The target is a plasmid stabilization protein from Phyllobacteriaceae.

Target sequence: MKIRLTKAAIRDLREAQTHIAADSEEAARQLVLRLDRAITLPGEKPTIGRPTSEKAIREWSVPGLPFLIPYRIADDAVEIIRLFHTSRMRPPHWL

Starting minibinder sequence: SALRRLMDRAFDLLESANDDEDYEESYRRYRREFRRLRRRLRRQRLSRRERRRFERYFLIMQLLFNLLEFAIEDRRRRRRRRR

A model of the two together, with the target as the first chain:
């Protein structure tokens, strides 16, 4: 399925780039590759995230990174709702 | 810096992807500017600090290009369905 990002998710990604501060090129490369995979993976495997209390919204916990990706399945696309840093207090609702 | 401004423009393009009727043209223009800047910076002698920032921005820019390509394909699919 195709991937679509909300404006909030794009702003989250912009904020995350200020926190990608690896001193080694290899660590920075691995971080970028894992973020790219994490954002695109729900389009390949729409059921990879676990269900939430908000109907149609699933959550994908990014292995090895402090990010949680809530997303929902629209008719022909997967909408990435947030790239949420887990150090923040989780909101009661994504939408 | 020129690289930071180019990165900010990529994020702006992503944020406008569903609303901008000229998104594909804007993306092509952005790609051309990125390639020109990349060639220019390859020819320059950069400080160690500038080189480290450059490398980090390039890694992030690669991610943004993947996302911009997804947005282009999604818009093309929607236009095909309207026909």
């Amino acid at each position: 399925m195709k991937i679509r990002l909300t404006k909030a998710a794009i702003r989250d990604l912009r904020e995350a780039q200020t926190h990608i501060a690896a001193d080694s090129e290899e660590a920075a490369r691995q971080l970028v590759l894992r973020l790219d995979r994490a954002i695109t993976l729900p389009g390949e495997k729409p059921t990879i995230g676990r269900p939430t209390s908000e109907k149609a919204i699933r959550e994908w916990s990014v292995p090895g990174l402090p990010f949680l990706i809530p997303y929902r399945i629209a008719d022909d696309a997967v909408e990435i709702i947030r790239l949420f840093h887990t150090s923040r207090m989780r909101p009661p609702h994504w939408l | 810096s020129a690289l930071r401004r180019l990165m900010d423009r990529a994020f702006d393009l992503l944020e406008s992807a569903n609303d901008d009727e000229d998104y594909e043209e804007s993306y092509r223009r952005y790609r051309r500017e990125f390639r020109r800047l990349r060639r220019r910076l390859r020819r320059q002698r950069l400080s160690r600090r500038e080189r480290r920032r450059f490398e980090r921005y390039f890694l992030i820019m690669q991610l943004l290009f993947n996302l911009l390509e997804f947005a282009i394909e999604d818009r093309r699919r929607r236009r095909r369905r309207r026909r």

Every structure and change in binding described here is a computational prediction, not an experimental observation.

## Candidate 1: E15→K

E15→K, in the binder's first helix, is predicted to weaken binding. In the starting design, E15 rests against target I10 and forms a salt bridge with R14. The variant cannot be placed reliably on the target, but a likely problem is the added positive charge beside target K7, R11 and R14. The starting design remains the current lead.

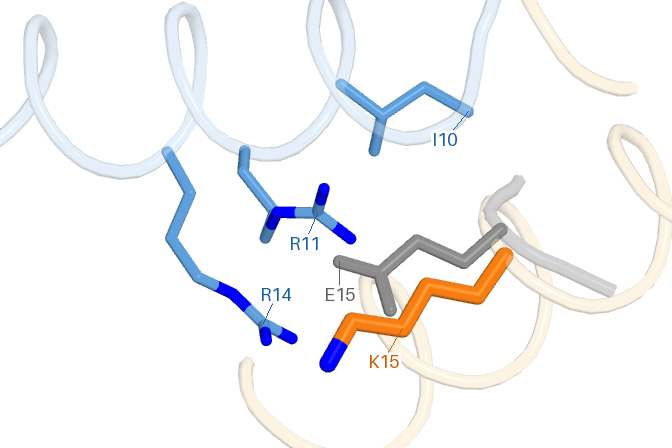
E15→K is overlaid on the earlier pose near target I10, R11 and R14, with the old side chain gray, the new one orange and target residues blue. In every panel, a dashed line is a polar contact in that particular model; the text counts only contacts that most of the models share.

## Candidate 2: L59→A

The predicted effect of L59→A, in the binder's third helix, is positive. Leucine touches target R29 and V32, whereas alanine reaches only V32. Lost contact does not itself explain a gain, though a smaller side chain may let the helices settle together more easily. This candidate becomes the current lead.

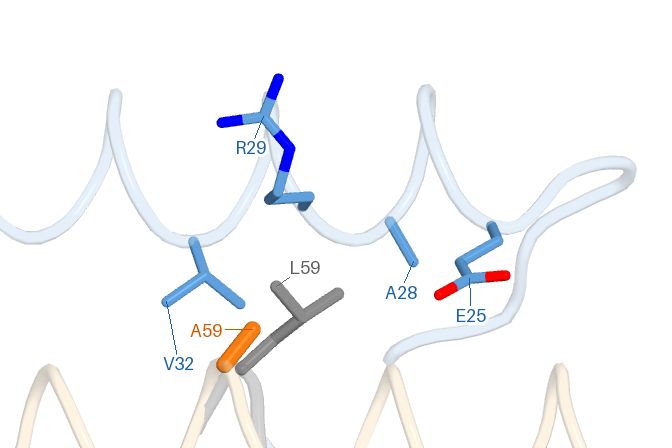
L59→A is shown with target E25, A28, R29 and V32.

## Candidate 3: L64→E

L64→E is expected to reduce affinity sharply. Binder L64, on the third helix, only grazes target L13, and the variant has no dependable binding arrangement. A charge may be costly in these nonpolar surroundings, or the leucine may support the binder's own fold. L64 stays.

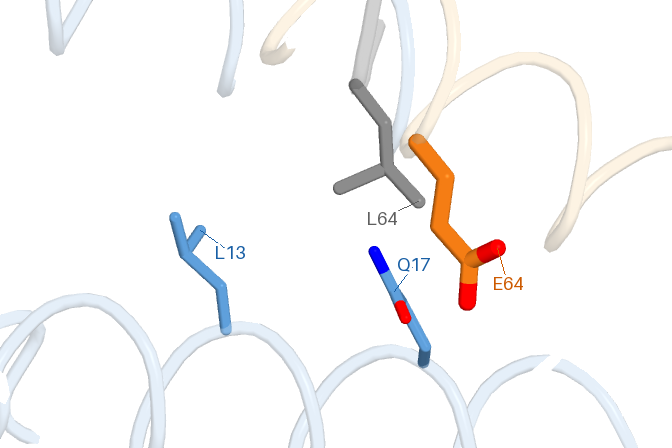
L64→E appears beside target L13 and Q17.

## Candidate 4: L14→I

L14→I is computed to be strongly unfavorable. Leucine in the binder's first helix lies against target I10; with isoleucine, the position of the whole binder becomes uncertain. The two residues are the same size, but isoleucine branches closer to the backbone, which may spoil the fit or strain the helix. The current lead is unchanged.

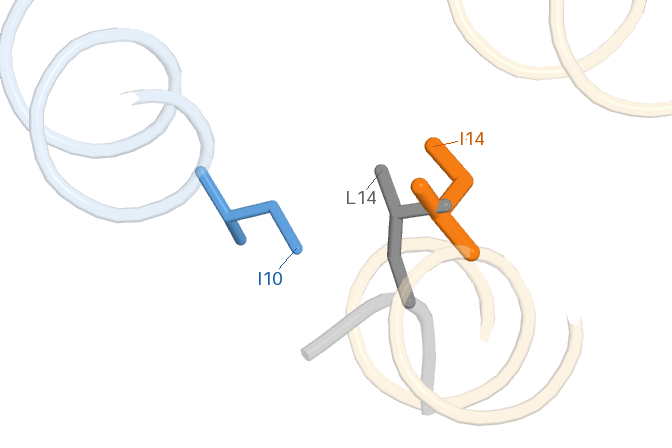
L14→I is drawn next to target I10.

## Candidate 5: F11→Q

F11→Q leaves predicted binding about the same. The phenylalanine in the first helix covers target L13, R14 and Q17. Glutamine still touches R14 and hydrogen-bonds to Q17 and the I10 backbone, while binder M7, D8 and L63 lose contacts with target Q17, R14 and V32, respectively. The polar gains seem to balance the losses, and F11 is retained.

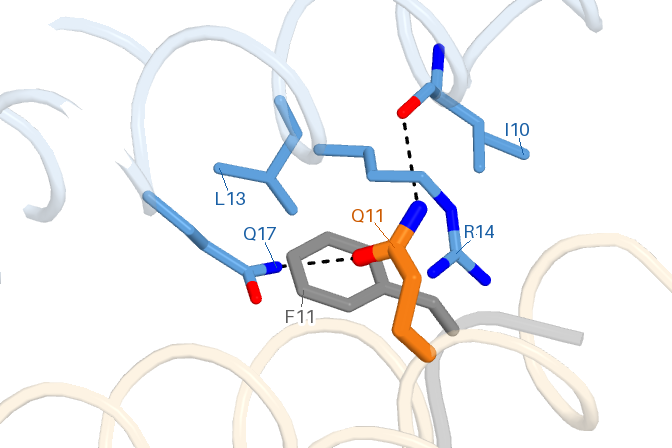
F11→Q is shown among target I10, L13, R14 and Q17.

## Candidate 6: R56→F

R56→F is predicted to strengthen binding greatly. Arginine at this third-helix position leans on target A28, whereas phenylalanine spreads across I20, A21, A28 and V32. Binder I60 also reaches V32, although L63 loses it, and binder E55 no longer sits near the like-charged target E25. Covering a hydrophobic patch with an aromatic ring probably drives the gain. The substitution is carried forward.

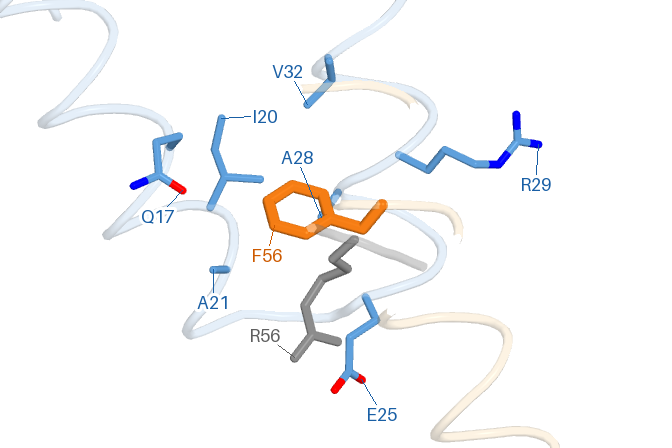
R56→F faces target Q17, I20, A21, E25, A28, R29 and V32.

## Candidate 7: D74→A

For D74→A, late in the third helix, the predicted effect is negative. Aspartate forms a salt bridge with R4 on a target strand, while alanine makes no lasting contact. Binder R81 also loses its bridge to target D76. Although binder R77 and R78 no longer crowd R4 with positive charge, that relief apparently fails to compensate. D74 is kept.

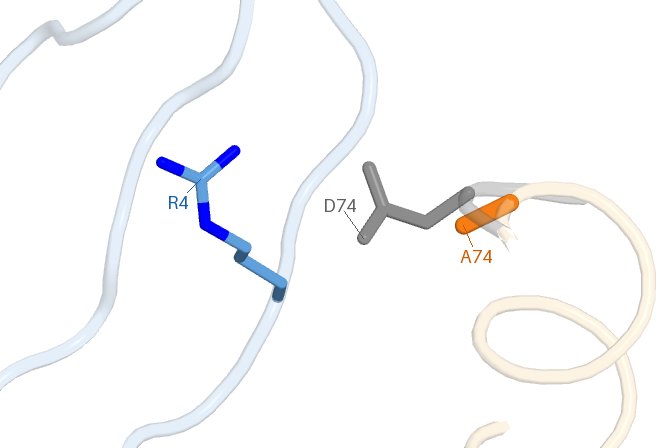
D74→A is shown opposite target R4.

## Candidate 8: R77→I

R77→I is computed to be roughly neutral. Binder R77 hydrogen-bonds to the backbone of target D75 but sits near the positive K2 and R4. Isoleucine gives up both the bond and the repulsion and rests against K2, which binder E73 now touches too. These effects may cancel, and the current lead stands.

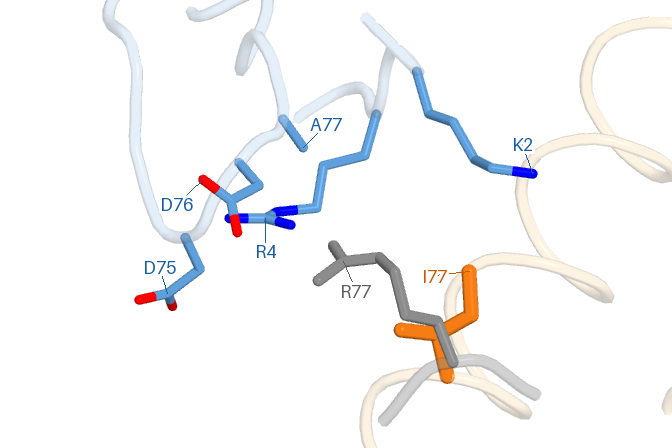
R77→I is drawn with target K2, R4, D75, D76 and A77.

## Candidate 9: R49→F + E55→D + L63→P

Together, R49→F + E55→D + L63→P are expected to reduce affinity severely. Along the third helix, R49 and E55 only brush target E25 and R29, respectively, while L63 sits against L13 and D36. No reliable complex emerges for the variant. Proline is the natural suspect because it disrupts helical hydrogen bonding, but its effect is not isolated. None of these substitutions is adopted.

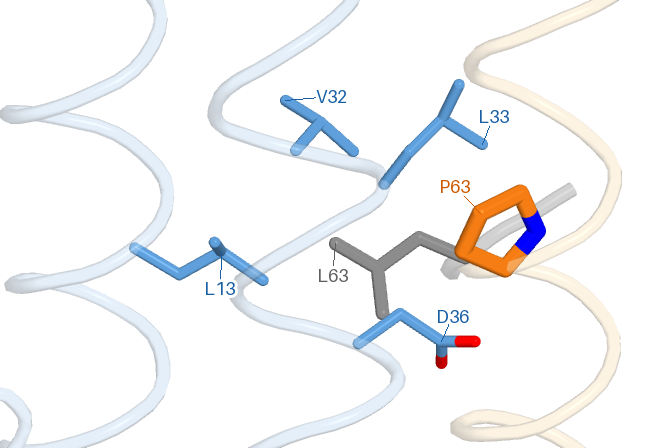
L63→P is shown near target L13, V32, L33 and D36.

## Candidate 10: L63→F

L63→F is predicted to weaken binding substantially. The ring keeps leucine's contacts with target L13 and D36 and adds V32 and I39, and binder D19 gains a salt bridge to K7. However, binder F56 shifts from I20 and V32 toward E25 and R29, and A59 loses V32. In this sequence context, the ring may disturb its neighbors more than it contributes. The current lead keeps L63.

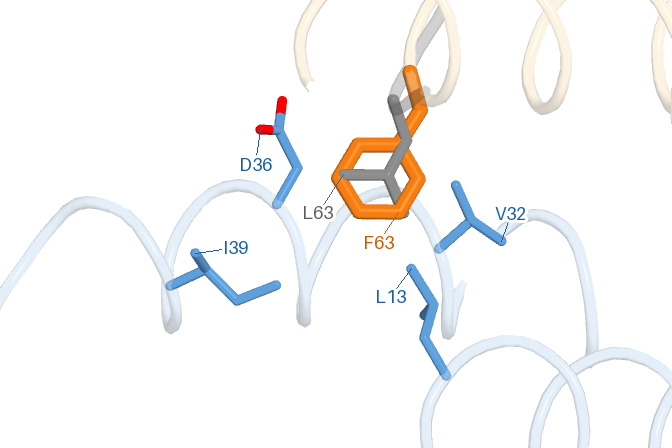
L63→F is drawn against target L13, V32, D36 and I39.

## Candidate 11: F56→W

The computed effect of F56→W is unfavorable. Tryptophan keeps target A28 but trades I20, A21 and V32 for the more polar Q17 and R29. The larger ring seems to match the hydrophobic patch less well, so F56 remains.

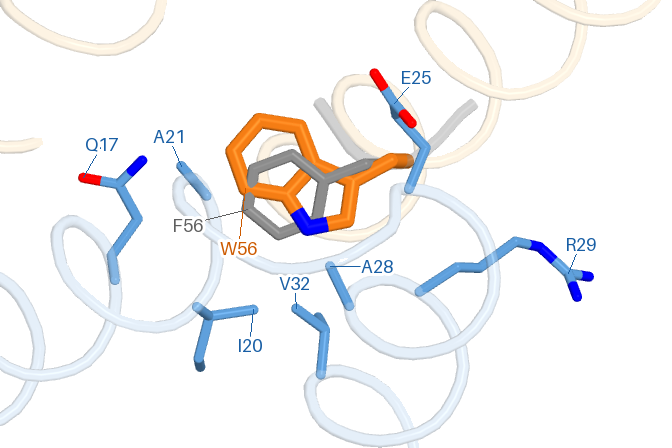
F56→W appears with target Q17, I20, A21, E25, A28, R29 and V32.

## Candidate 12: E15→L

E15→L is expected to enhance affinity. Leucine gives up the salt bridge to target R14, keeps I10 and adds contact with K7 and R11. Binder L15 and S16 also form backbone hydrogen bonds with K7. Lysine and arginine have long nonpolar stems, which leucine can probably cover without the repulsion suspected for E15→K. This is the new current lead.

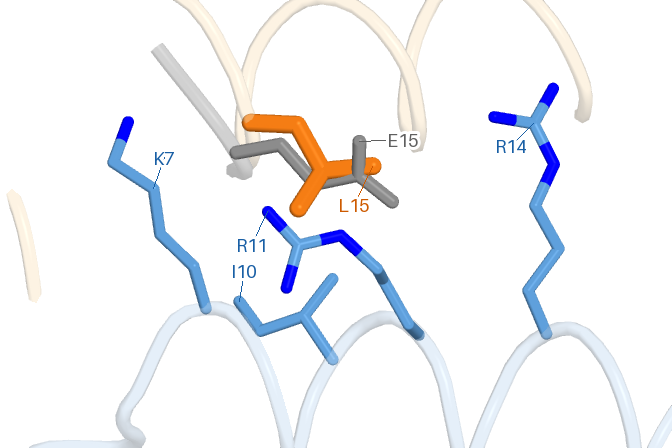
E15→L is shown with target K7, I10, R11 and R14.

## Candidate 13: D8→E + L67→S + E73→Q

The predicted effect of D8→E + L67→S + E73→Q is strongly negative. In the first helix, E8 preserves the salt bridge to target R14 but not the backbone hydrogen bond. In the third, S67 only skims R4 and L5, where leucine sat firmly against L5, and Q73 loses the salt bridge to K2. Binder F56 also leaves I20 and A21. Scattered new contacts apparently cannot offset these losses, though no single substitution can be blamed. All three are discarded.

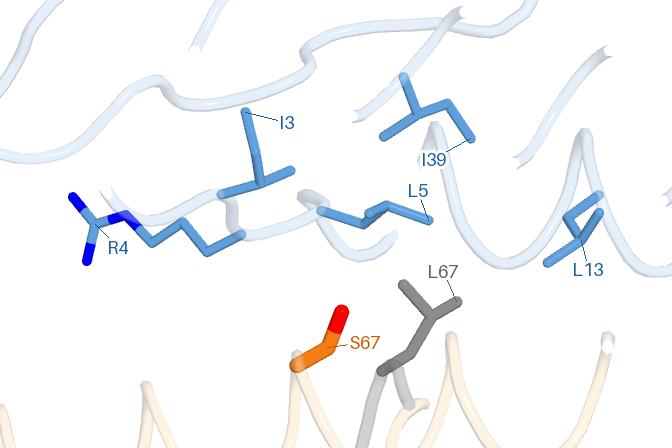
L67→S is drawn near target I3, R4, L5, L13 and I39.

## Candidate 14: F11→W + E55→R + L63→F

F11→W + E55→R + L63→F is computed to be favorable. Binder W11 retains target L13 and R14, adds I10 and hydrogen-bonds to Q17. F63 extends beyond L13 and D36 to V32, L35 and I39, while binder N66 gains a hydrogen bond to D36. Against this, R55 brings positive charge near target R29, and contacts are lost at binder M7, D8 and F56.

Since L63→F alone was predicted to be very harmful in an earlier lead, its effect appears to depend on the surrounding sequence. Credit belongs to the combination, which becomes the current lead.

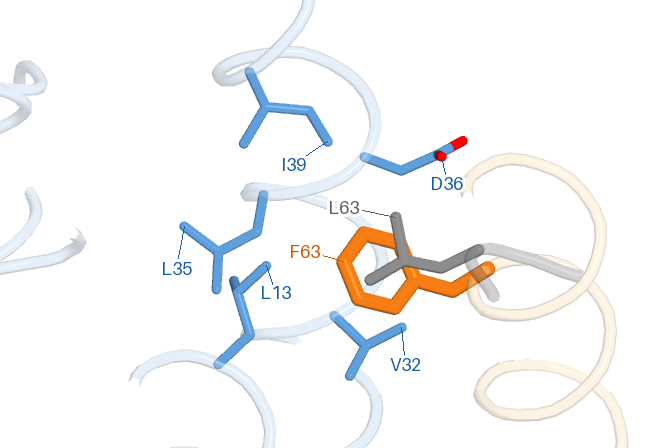
L63→F is shown among target L13, V32, L35, D36 and I39.

## Candidate 15: F58→E

Predicted affinity is essentially unchanged by F58→E. Neither side chain at this third-helix position makes lasting contact with the target, which may explain why such different chemistry is tolerated. F58 stays.

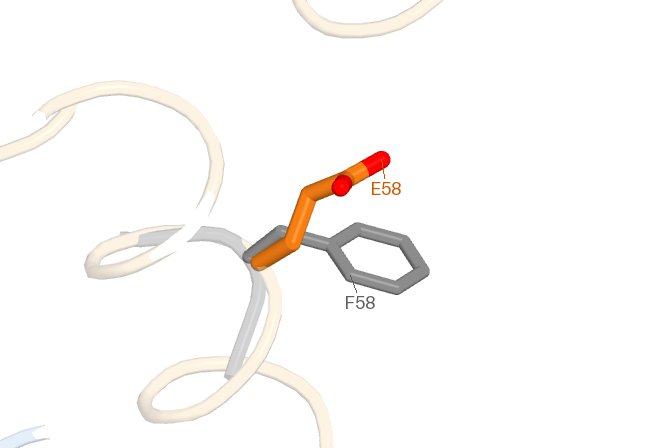
F58→E is shown with no target residue close enough to draw.

## Candidate 16: E25→R

E25→R, in the binder's second helix, is expected to have little effect on binding. Neither residue engages the target steadily, so the charge reversal probably matters little. Binder L15 picks up a backbone hydrogen bond to target K7, but the current lead is retained.

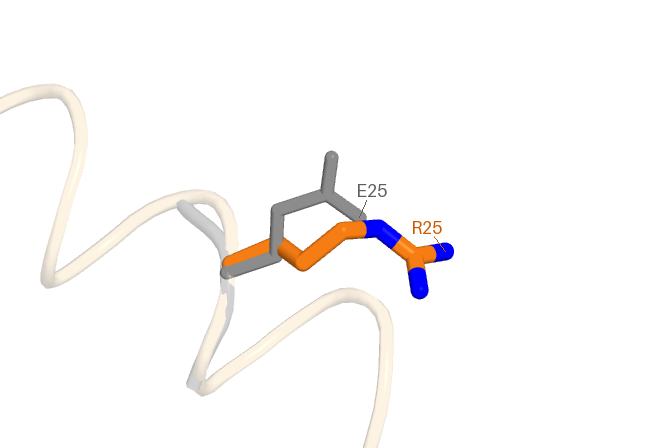
E25→R is shown on the binder, with no target residue within drawing range.

## The final design and what the target prefers

Candidate 14 is the best overall and is predicted to bind far more strongly than the starting design. It carries F11→W + E15→L + E55→R + R56→F + L59→A + L63→F.

Final sequence: SALRRLMDRAWDLLLSANDDEDYEESYRRYRREFRRLRRRLRRQRLSRRERRRFRFYFAIMQFLFNLLEFAIEDRRRRRRRRR

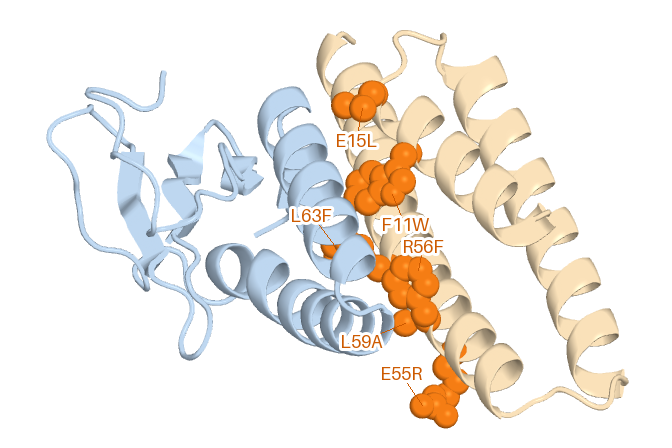
The final complex shows the target in pale blue and the binder in pale orange, with side chains that differ from the start as orange spheres.

The predictions favor a largely hydrophobic interface built from the binder's first and third helices. In the first, leucines at 14 and 15 cover target I10, with L15 also reaching K7 and R11. Position 11 accepts aromatic or hydrogen-bonding side chains near target R14 and Q17.

In the third helix, the predictions favor phenylalanine at 56 near target A21 and A28, a small residue at 59, and leucine at 64. Binder I60, L67 and F70 continue the nonpolar face. Phenylalanine at 63 is favored only in context, here alongside W11 and R55. At the edges, acidic residues meet target arginines: D8 and D12 pair with R14, and D74 with R4.

Choices to avoid, by these predictions, are lysine at 15, isoleucine at 14, arginine or tryptophan at 56, glutamate at 64, alanine at 74 and probably proline within the third helix. The substitutions tried at binder positions 25, 58 and 77 make little predicted difference.